The target is a hydrolase from Brachybacterium.

Target sequence: MTSRHLIVLLDCGDTIVDEGTEVHDPSGIVLSGGLLPDADGMVRDLVAEGFRIALVADGRYASFENLLSQHRLLDLFETLTCSEAVRHDKPSARMFKAALGSLDLDPADAARCVMVGNNLSRDIAGANRLGITSIHLAWTSRYPKEPAGPEEVADHTIGMPAELVPLLLQLEGDSSSG

Starting minibinder sequence: MFRVKFLMTISAESAERYEEILSDLGFTKVRTGSHIIFTKDNVRFTFLSDDDNDEYFLFFYRKE

Backbone model:
């Protein structure tokens, strides 16, 4: 298994888990939810290819633990960074600072990171502001698919989870060939 | 591989107290870049300062 230079930061809702299928308890914690098409394969293939992966998601730890455990994906994530613990939501720089810190990365290592998410104003704008490569997964109809301004323009756009690994392998190869 | 079990945001005062407790418990302390890392056996605590807010992120890791 080859160790990769790029480190993948993944959103959860409407990136891995279909938010429309989520079941909540009375306190608002998500108990269960279905996956986007091939999302389990996407996550497993990332790790199989040697990429370090981390969750960077707005919400509560218990919700993401439930969802990832449900699909036997939890152990594949090196870290989970949740806005509950950070006390700020994406696109706040604190979310990404905490995520990089949890991965033993310094701010200069932002260039090694790739943020994959469906929300232009949170995931893409947050990543762009920090020099983190942005990949927009334009699957969901719940949020805008068109940028509202320059900060919302992703470096790459994909439509389905299965497209992610081939793109990352290409990006990894381009950065190493230089 | 160490995997993060939880993250907390804590005050600088709490960070000092936790560092003393970890030292008393025999953790090995290492400073690497902006990280202060305490390790013992299969357990690791990492403190990361937020320069702007007089707070720390505290990460708890477990080795698998």
């Amino acid at each position: 298994m080859t160790s990769r230079h790029l480190i993948v930061l993944l959103d959860c809702g409407d990136t891995i888990v279909d938010e429309g299928t989520e079941v909540h308890d009375p306190s608002g914690i998500v108990l269960s939810g279905g996956l986007l098409p091939d999302a389990d394969g996407m996550v497993r293939d990332l790790v199989a290819e040697g990429f370090r992966i981390a969750l960077v998601a707005d919400g509560r730890y218990a919700s993401f633990e439930n969802l990832l455990s449900q699909h036997r994906l939890l152990d594949l994530f090196e870290t989970l960074t949740c806005s509950e613990a950070v006390r700020h939501d994406k696109p706040s720089a604190r979310m990404f600072k905490a995520a990089l810190g949890s991965l033993d990365l310094d701010p200069a290592d932002a260039a090694r990171c790739v943020m994959v998410g469906n929300n232009l104003s949170r995931d893409i704008a947050g990543a762009n502001r920090l020099g983190i490569t942005s990949i927009h997964l334009a699957w969901t109809s719940r949020y805008p698919k068109e940028p509202a301004g320059p900060e919302e323009v992703a470096d790459h756009t994909i439509g389905m989870p299965a497209e992610l690994v081939p793109l990352l392998l290409q990006l990894e190869g381009d950065s190493s060939s230089g | 591989m160490f995997r993060v079990k939880f993250l907390m945001t804590i005050s600088a005062e709490s960070a000092e107290r936790y560092e003393e407790i970890l030292s008393d418990l025999g953790f090995t302390k290492v400073r690497t870049g902006s990280h202060i890392i305490f390790t013992k056996d299969n357990v690791r605590f990492t403190f990361l300062s937020d320069d702007d807010n007089d707070e720390y992120f505290l990460f708890f890791y477990r080795k698998e």

The structures described here are computed predictions, and each outcome comes from scoring the modelled interface rather than from a measurement.

What happens with I37→F, on the binder's third strand, where I37 has no steady contact with the target?

Result: Predicted affinity is essentially unchanged, and the starting design remains the baseline. F37 reaches the target's D104, but an aromatic ring probably gains little from touching a charged loop residue.

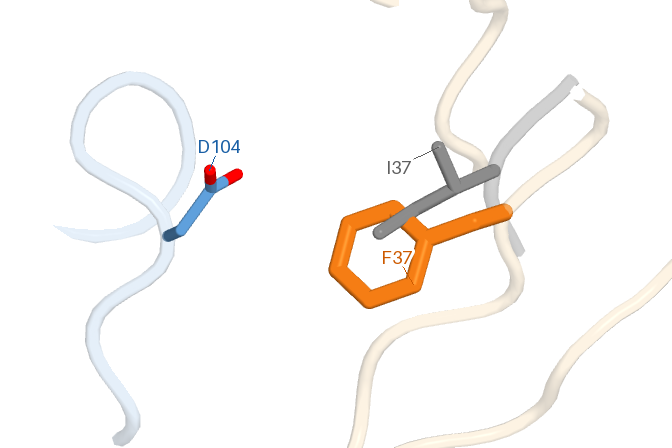
I37→F beside the target's D104, with the old side chain in gray, the new one in orange and target residues in blue. Dashes in these pictures mark polar contacts in a single prediction; only those that persist from model to model count as bonds in the text.

How does M8→V fare, on the first strand, where M8 only grazes the target's A85?

Result: The score is about level, so the baseline stays. V8 brushes A85 just as lightly, and the binder's M1 loses contact with the target's E78. Neither contact seems to matter much.

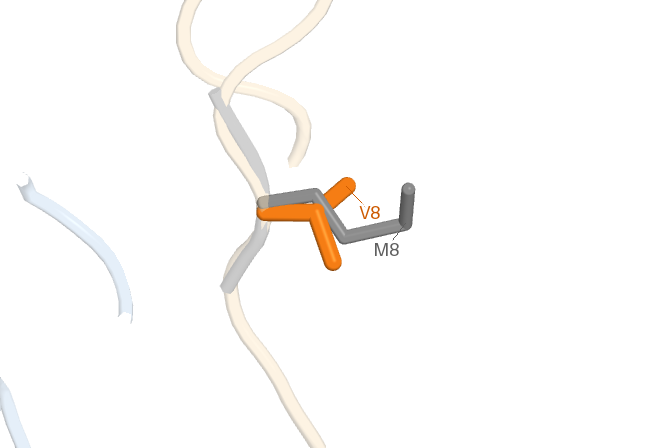
M8→V, with no target residue near enough to be drawn.

What does F59→H do, on the fifth strand, where F59 lies against the target's helical residues A98, G101 and S102?

Result: This design is far less likely to bind, by the model, and is dropped. It cannot be placed reliably on the target. Those small target residues probably leave a shallow surface that suits a broad benzene ring better than histidine's smaller, more polar one.

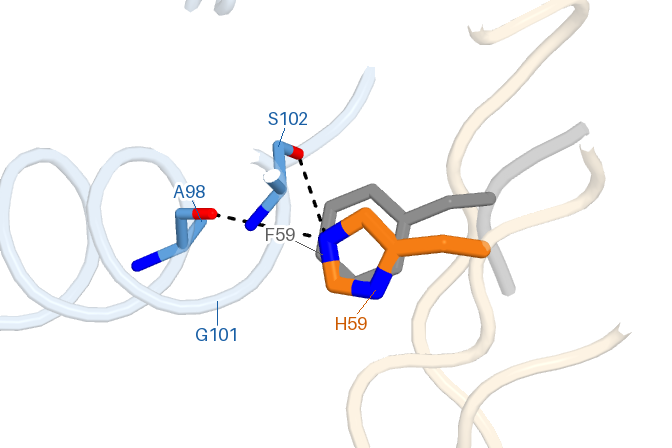
F59→H with the target's A98, G101 and S102.

What about L7→K, on the first strand, where L7 rests on the target's A85?

Result: Predicted affinity decreases sharply, and the baseline is kept. No dependable binding arrangement emerges. Lysine likely brings a charge into a largely nonpolar spot, where shedding water is costly.

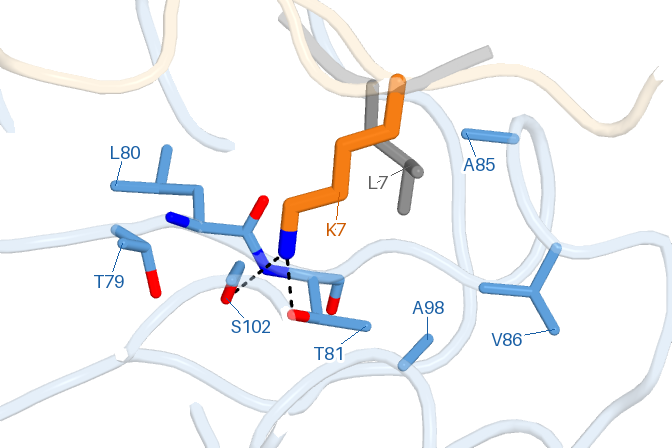
L7→K among the target's T79, L80, T81, A85, V86, A98 and S102.

How does R44→K compare, on the fourth strand, where R44 forms a salt bridge with the target's D104?

Result: The mutation is predicted to weaken binding and is not kept. K44 still pairs with D104, so the contacts alone do not explain the loss. Arginine's flat, forked tip may hold the carboxylate better than lysine's amine.

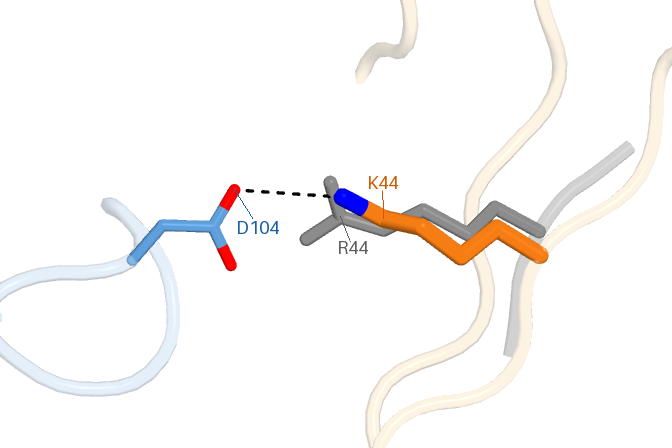
R44→K with the target's D104.

What follows from T9→V, on the first strand, where T9 hydrogen-bonds to the backbone of the target's A85?

Result: Predicted affinity increases, and this design becomes the baseline. V9 gives up the hydrogen bond and settles against the target's V86 and R94. Elsewhere, the binder's D52 gains a salt bridge with the target's K97 and its N53 meets R94, while its F57 leaves V86. Valine has threonine's shape with a methyl in place of the hydroxyl, which probably suits V86 and the hydrocarbon stem of R94.

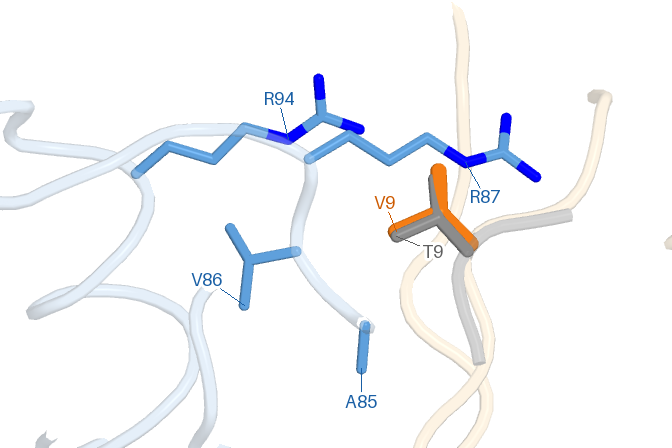
T9→V with the target's A85, V86, R87 and R94.

What is the effect of L7→F, replacing the leucine that sits against the target's A85?

Result: The design is inferior by the score, so L7 stays. F7 touches the target's V86 and A98 as well as A85, and the binder's H35 reaches the target's L105, but the binder's V9 loses V86. The ring may crowd out its neighbor, so wider contact need not mean a better fit.

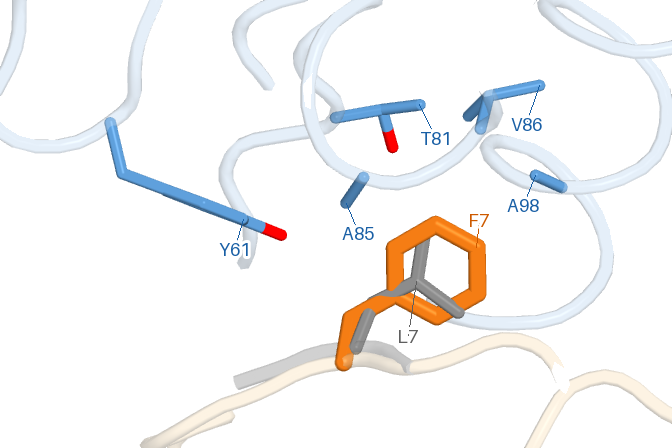
L7→F with the target's Y61, T81, A85, V86 and A98.

What if L7→F, G33→K, E55→P and F57→L come together? In the baseline, L7 touches the target's A85, and loop residue G33 skims its D106. On the fifth strand, E55 forms a salt bridge with the target's R94, and F57 covers R94 and A98.

Result: The combination is predicted to weaken binding greatly and is discarded. The model finds no convincing way to dock it. L7→F is already unfavorable alone, while proline removes a charge and may distort the strand, but the share of each mutation is unknown.

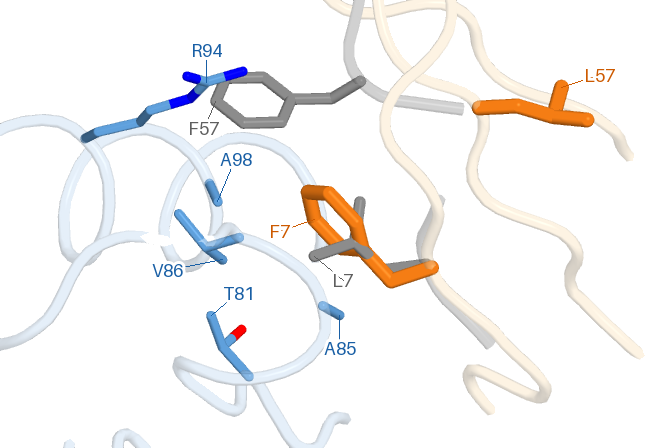
L7→F and F57→L laid onto the baseline's pose, with the target's T81, A85, V86, R94 and A98.

How do V4→L, L7→I, H35→K and D50→Y fare as a set? On the first strand, V4 touches the target's T79 and S102, and L7 its A85. On the third, H35 hydrogen-bonds to the backbone of the target's G101 and leans on D104. On the fourth, D50 pairs with the target's R94.

Result: Predicted affinity decreases, and the baseline holds. L4 keeps only T79, I7 shifts to the target's T81, and Y50 rests on R94 without the charge pairing. K35 bonds to the D104 backbone and forms a salt bridge with the target's D106. The binder's D52 switches from the target's K97 to R94, which the binder's N53 leaves. The new bonds apparently fail to offset what is lost, though no one mutation can be blamed.

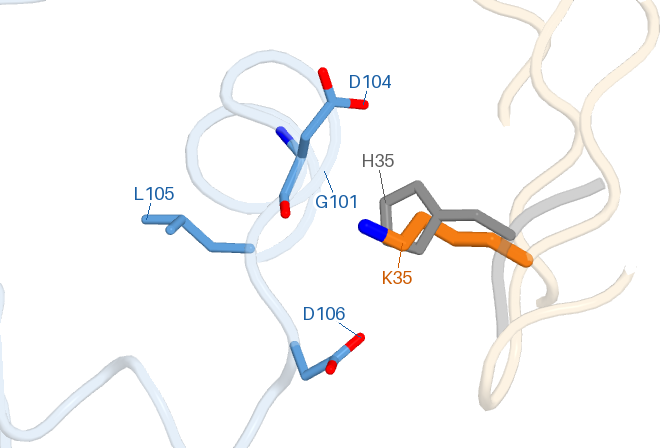
H35→K with the target's G101, D104, L105 and D106.

What comes of K5→L, D50→P, D52→E and F59→I? First-strand K5 scarcely reaches the target's Y61. D50 and loop residue D52 form salt bridges with the target's R94 and K97 respectively, and F59 spans its A98, G101 and S102.

Result: By the model, this design is less likely to bind, and it is set aside. L5 and E52 make no lasting target contact, and I59 retains only S102. P50 lies against R94 and makes a backbone hydrogen bond to K97. The binder's D51 now pairs with R94 as its N53 withdraws, its F57 regains the target's V86, and its Y61 bonds to the G101 backbone. Reduced cover of the helix and the lost K97 salt bridge are plausible causes, but they are not tested separately.

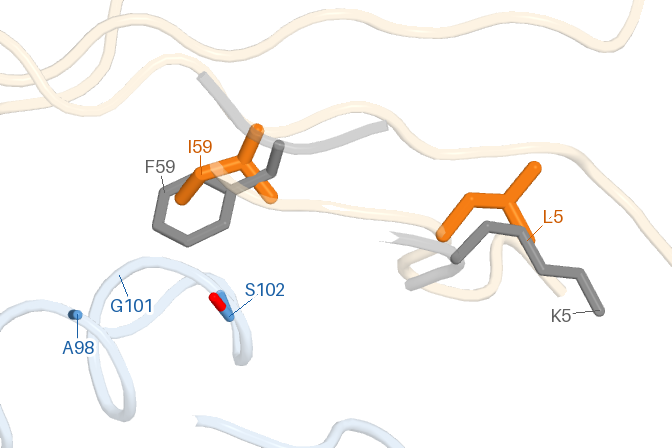
F59→I and K5→L, with the target's A98, G101 and S102.

What does N53→Y do, in a binder loop where N53 touches the target's R94?

Result: The design is superior by the score and takes over as the baseline. Y53 keeps R94 and also reaches the target's H88. An aromatic ring can lie against both histidine and arginine, which likely explains the gain.

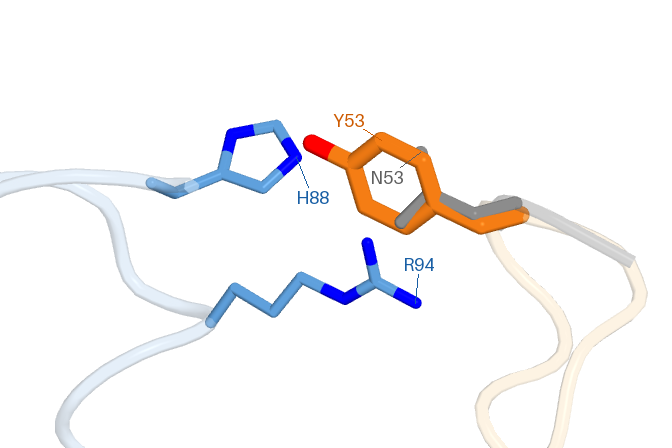
N53→Y with the target's H88 and R94.

How does Y53→Q compare, replacing the tyrosine that contacts the target's H88 and R94?

Result: Predicted affinity falls, so Y53 is retained. Q53 touches R94 but misses H88, as asparagine does. This supports the inference that the site prefers a ring able to span both.

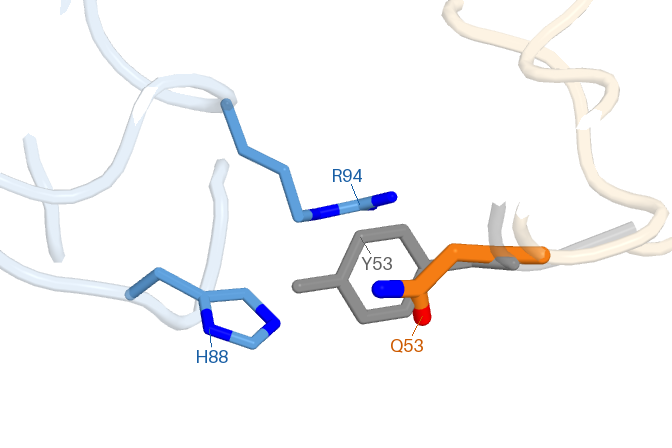
Y53→Q with the target's H88 and R94.

What happens with I21→E, S49→F, F59→Y and E64→V? F59 lies on the target's A98, G101 and S102. I21 in the binder's helix, S49 on its fourth strand and E64 at its end have no steady target contact in the baseline.

Result: Together they are predicted to strengthen binding, and all four enter the baseline. Y59 stays against G101 and S102 and hydrogen-bonds to the backbone of A98 and S102, while E21, F49 and V64 make no consistent contact. Keeping the ring and adding a hydroxyl is a plausible source of the gain, but no design isolates it, and the others could act indirectly.

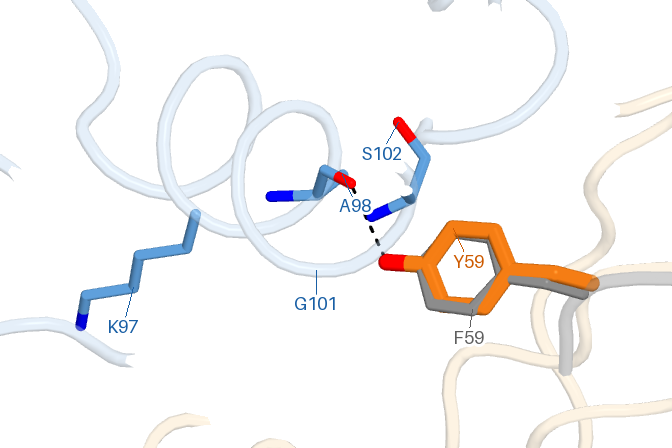
F59→Y with the target's K97, A98, G101 and S102.

What about R3→F, D50→G, Y53→F and Y59→E? First-strand R3 bonds to the backbone of the target's D75 and rests on its E78. D50 pairs with the target's R94, Y53 spans H88 and R94, and Y59 lies along and bonds to the A98–S102 stretch.

Result: This design is far inferior by the score and is not carried forward. Its position on the target is too uncertain to read contacts from. Losing the ring at 59 may contribute, but several polar interactions are put at risk at once, so the cause is unresolved.

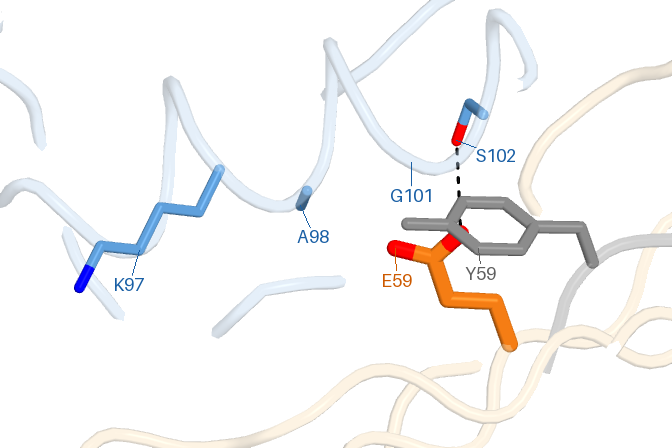
Y59→E with the target's K97, A98, G101 and S102.

What does I37→F do on the present baseline, where I37 still has no regular target contact?

Result: Predicted affinity stays about the same, and the baseline stands. F37 again touches the target's D104, and the binder's Y61 gains a hydrogen bond to that residue. Neither addition brings an evident benefit.

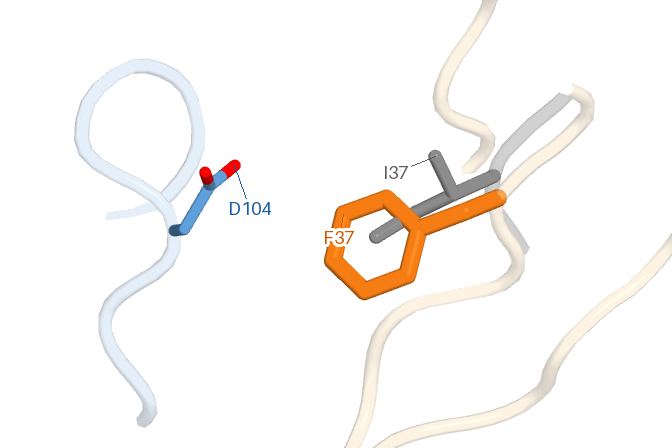
I37→F on the later baseline, with the target's D104.

The best design overall carries T9→V, I21→E, S49→F, N53→Y, F59→Y and E64→V. It is predicted to bind far more strongly than the start, with a confidently modelled interface.

Final sequence: MFRVKFLMVISAESAERYEEELSDLGFTKVRTGSHIIFTKDNVRFTFLFDDDYDEYFLYFYRKV

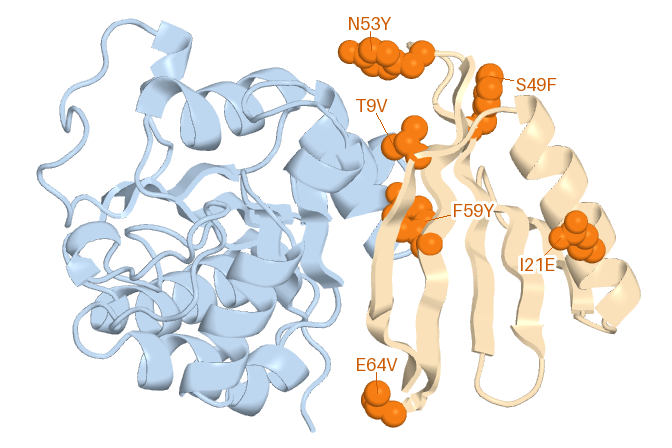
The final complex, with the target in pale blue, the binder in pale orange and the side chains that differ from the start as orange spheres.

What, then, does this target want from a binder? The predictions favor snug nonpolar side chains on the first strand: leucine at 7 against the target's A85, and valine at 9 against its V86, R87 and R94. They also favor aromatic rings, with tyrosine at 53 across the target's H88 and R94, and tyrosine or phenylalanine at 59 over its A98, G101 and S102. At 44, arginine is preferred to lysine for pairing with the target's D104.

Other contacts in the best model are not tested singly. The binder's D50, D52 and E55 pair with the target's basic patch of R87, R94 and K97, and its F57 covers R94, K97 and A98. Its V4 bonds backbone to backbone with the target's E78, while its R3, H35 and Y61 bond to the target backbone at D75, G101 and S102 respectively.

The predictions argue against lysine or phenylalanine at 7, histidine at 59 and an amide side chain at 53. More tentatively, they discourage nonaromatic residues at 59 and removing the acids that face the basic patch. The swaps tried at 8 and 37 make little predicted difference.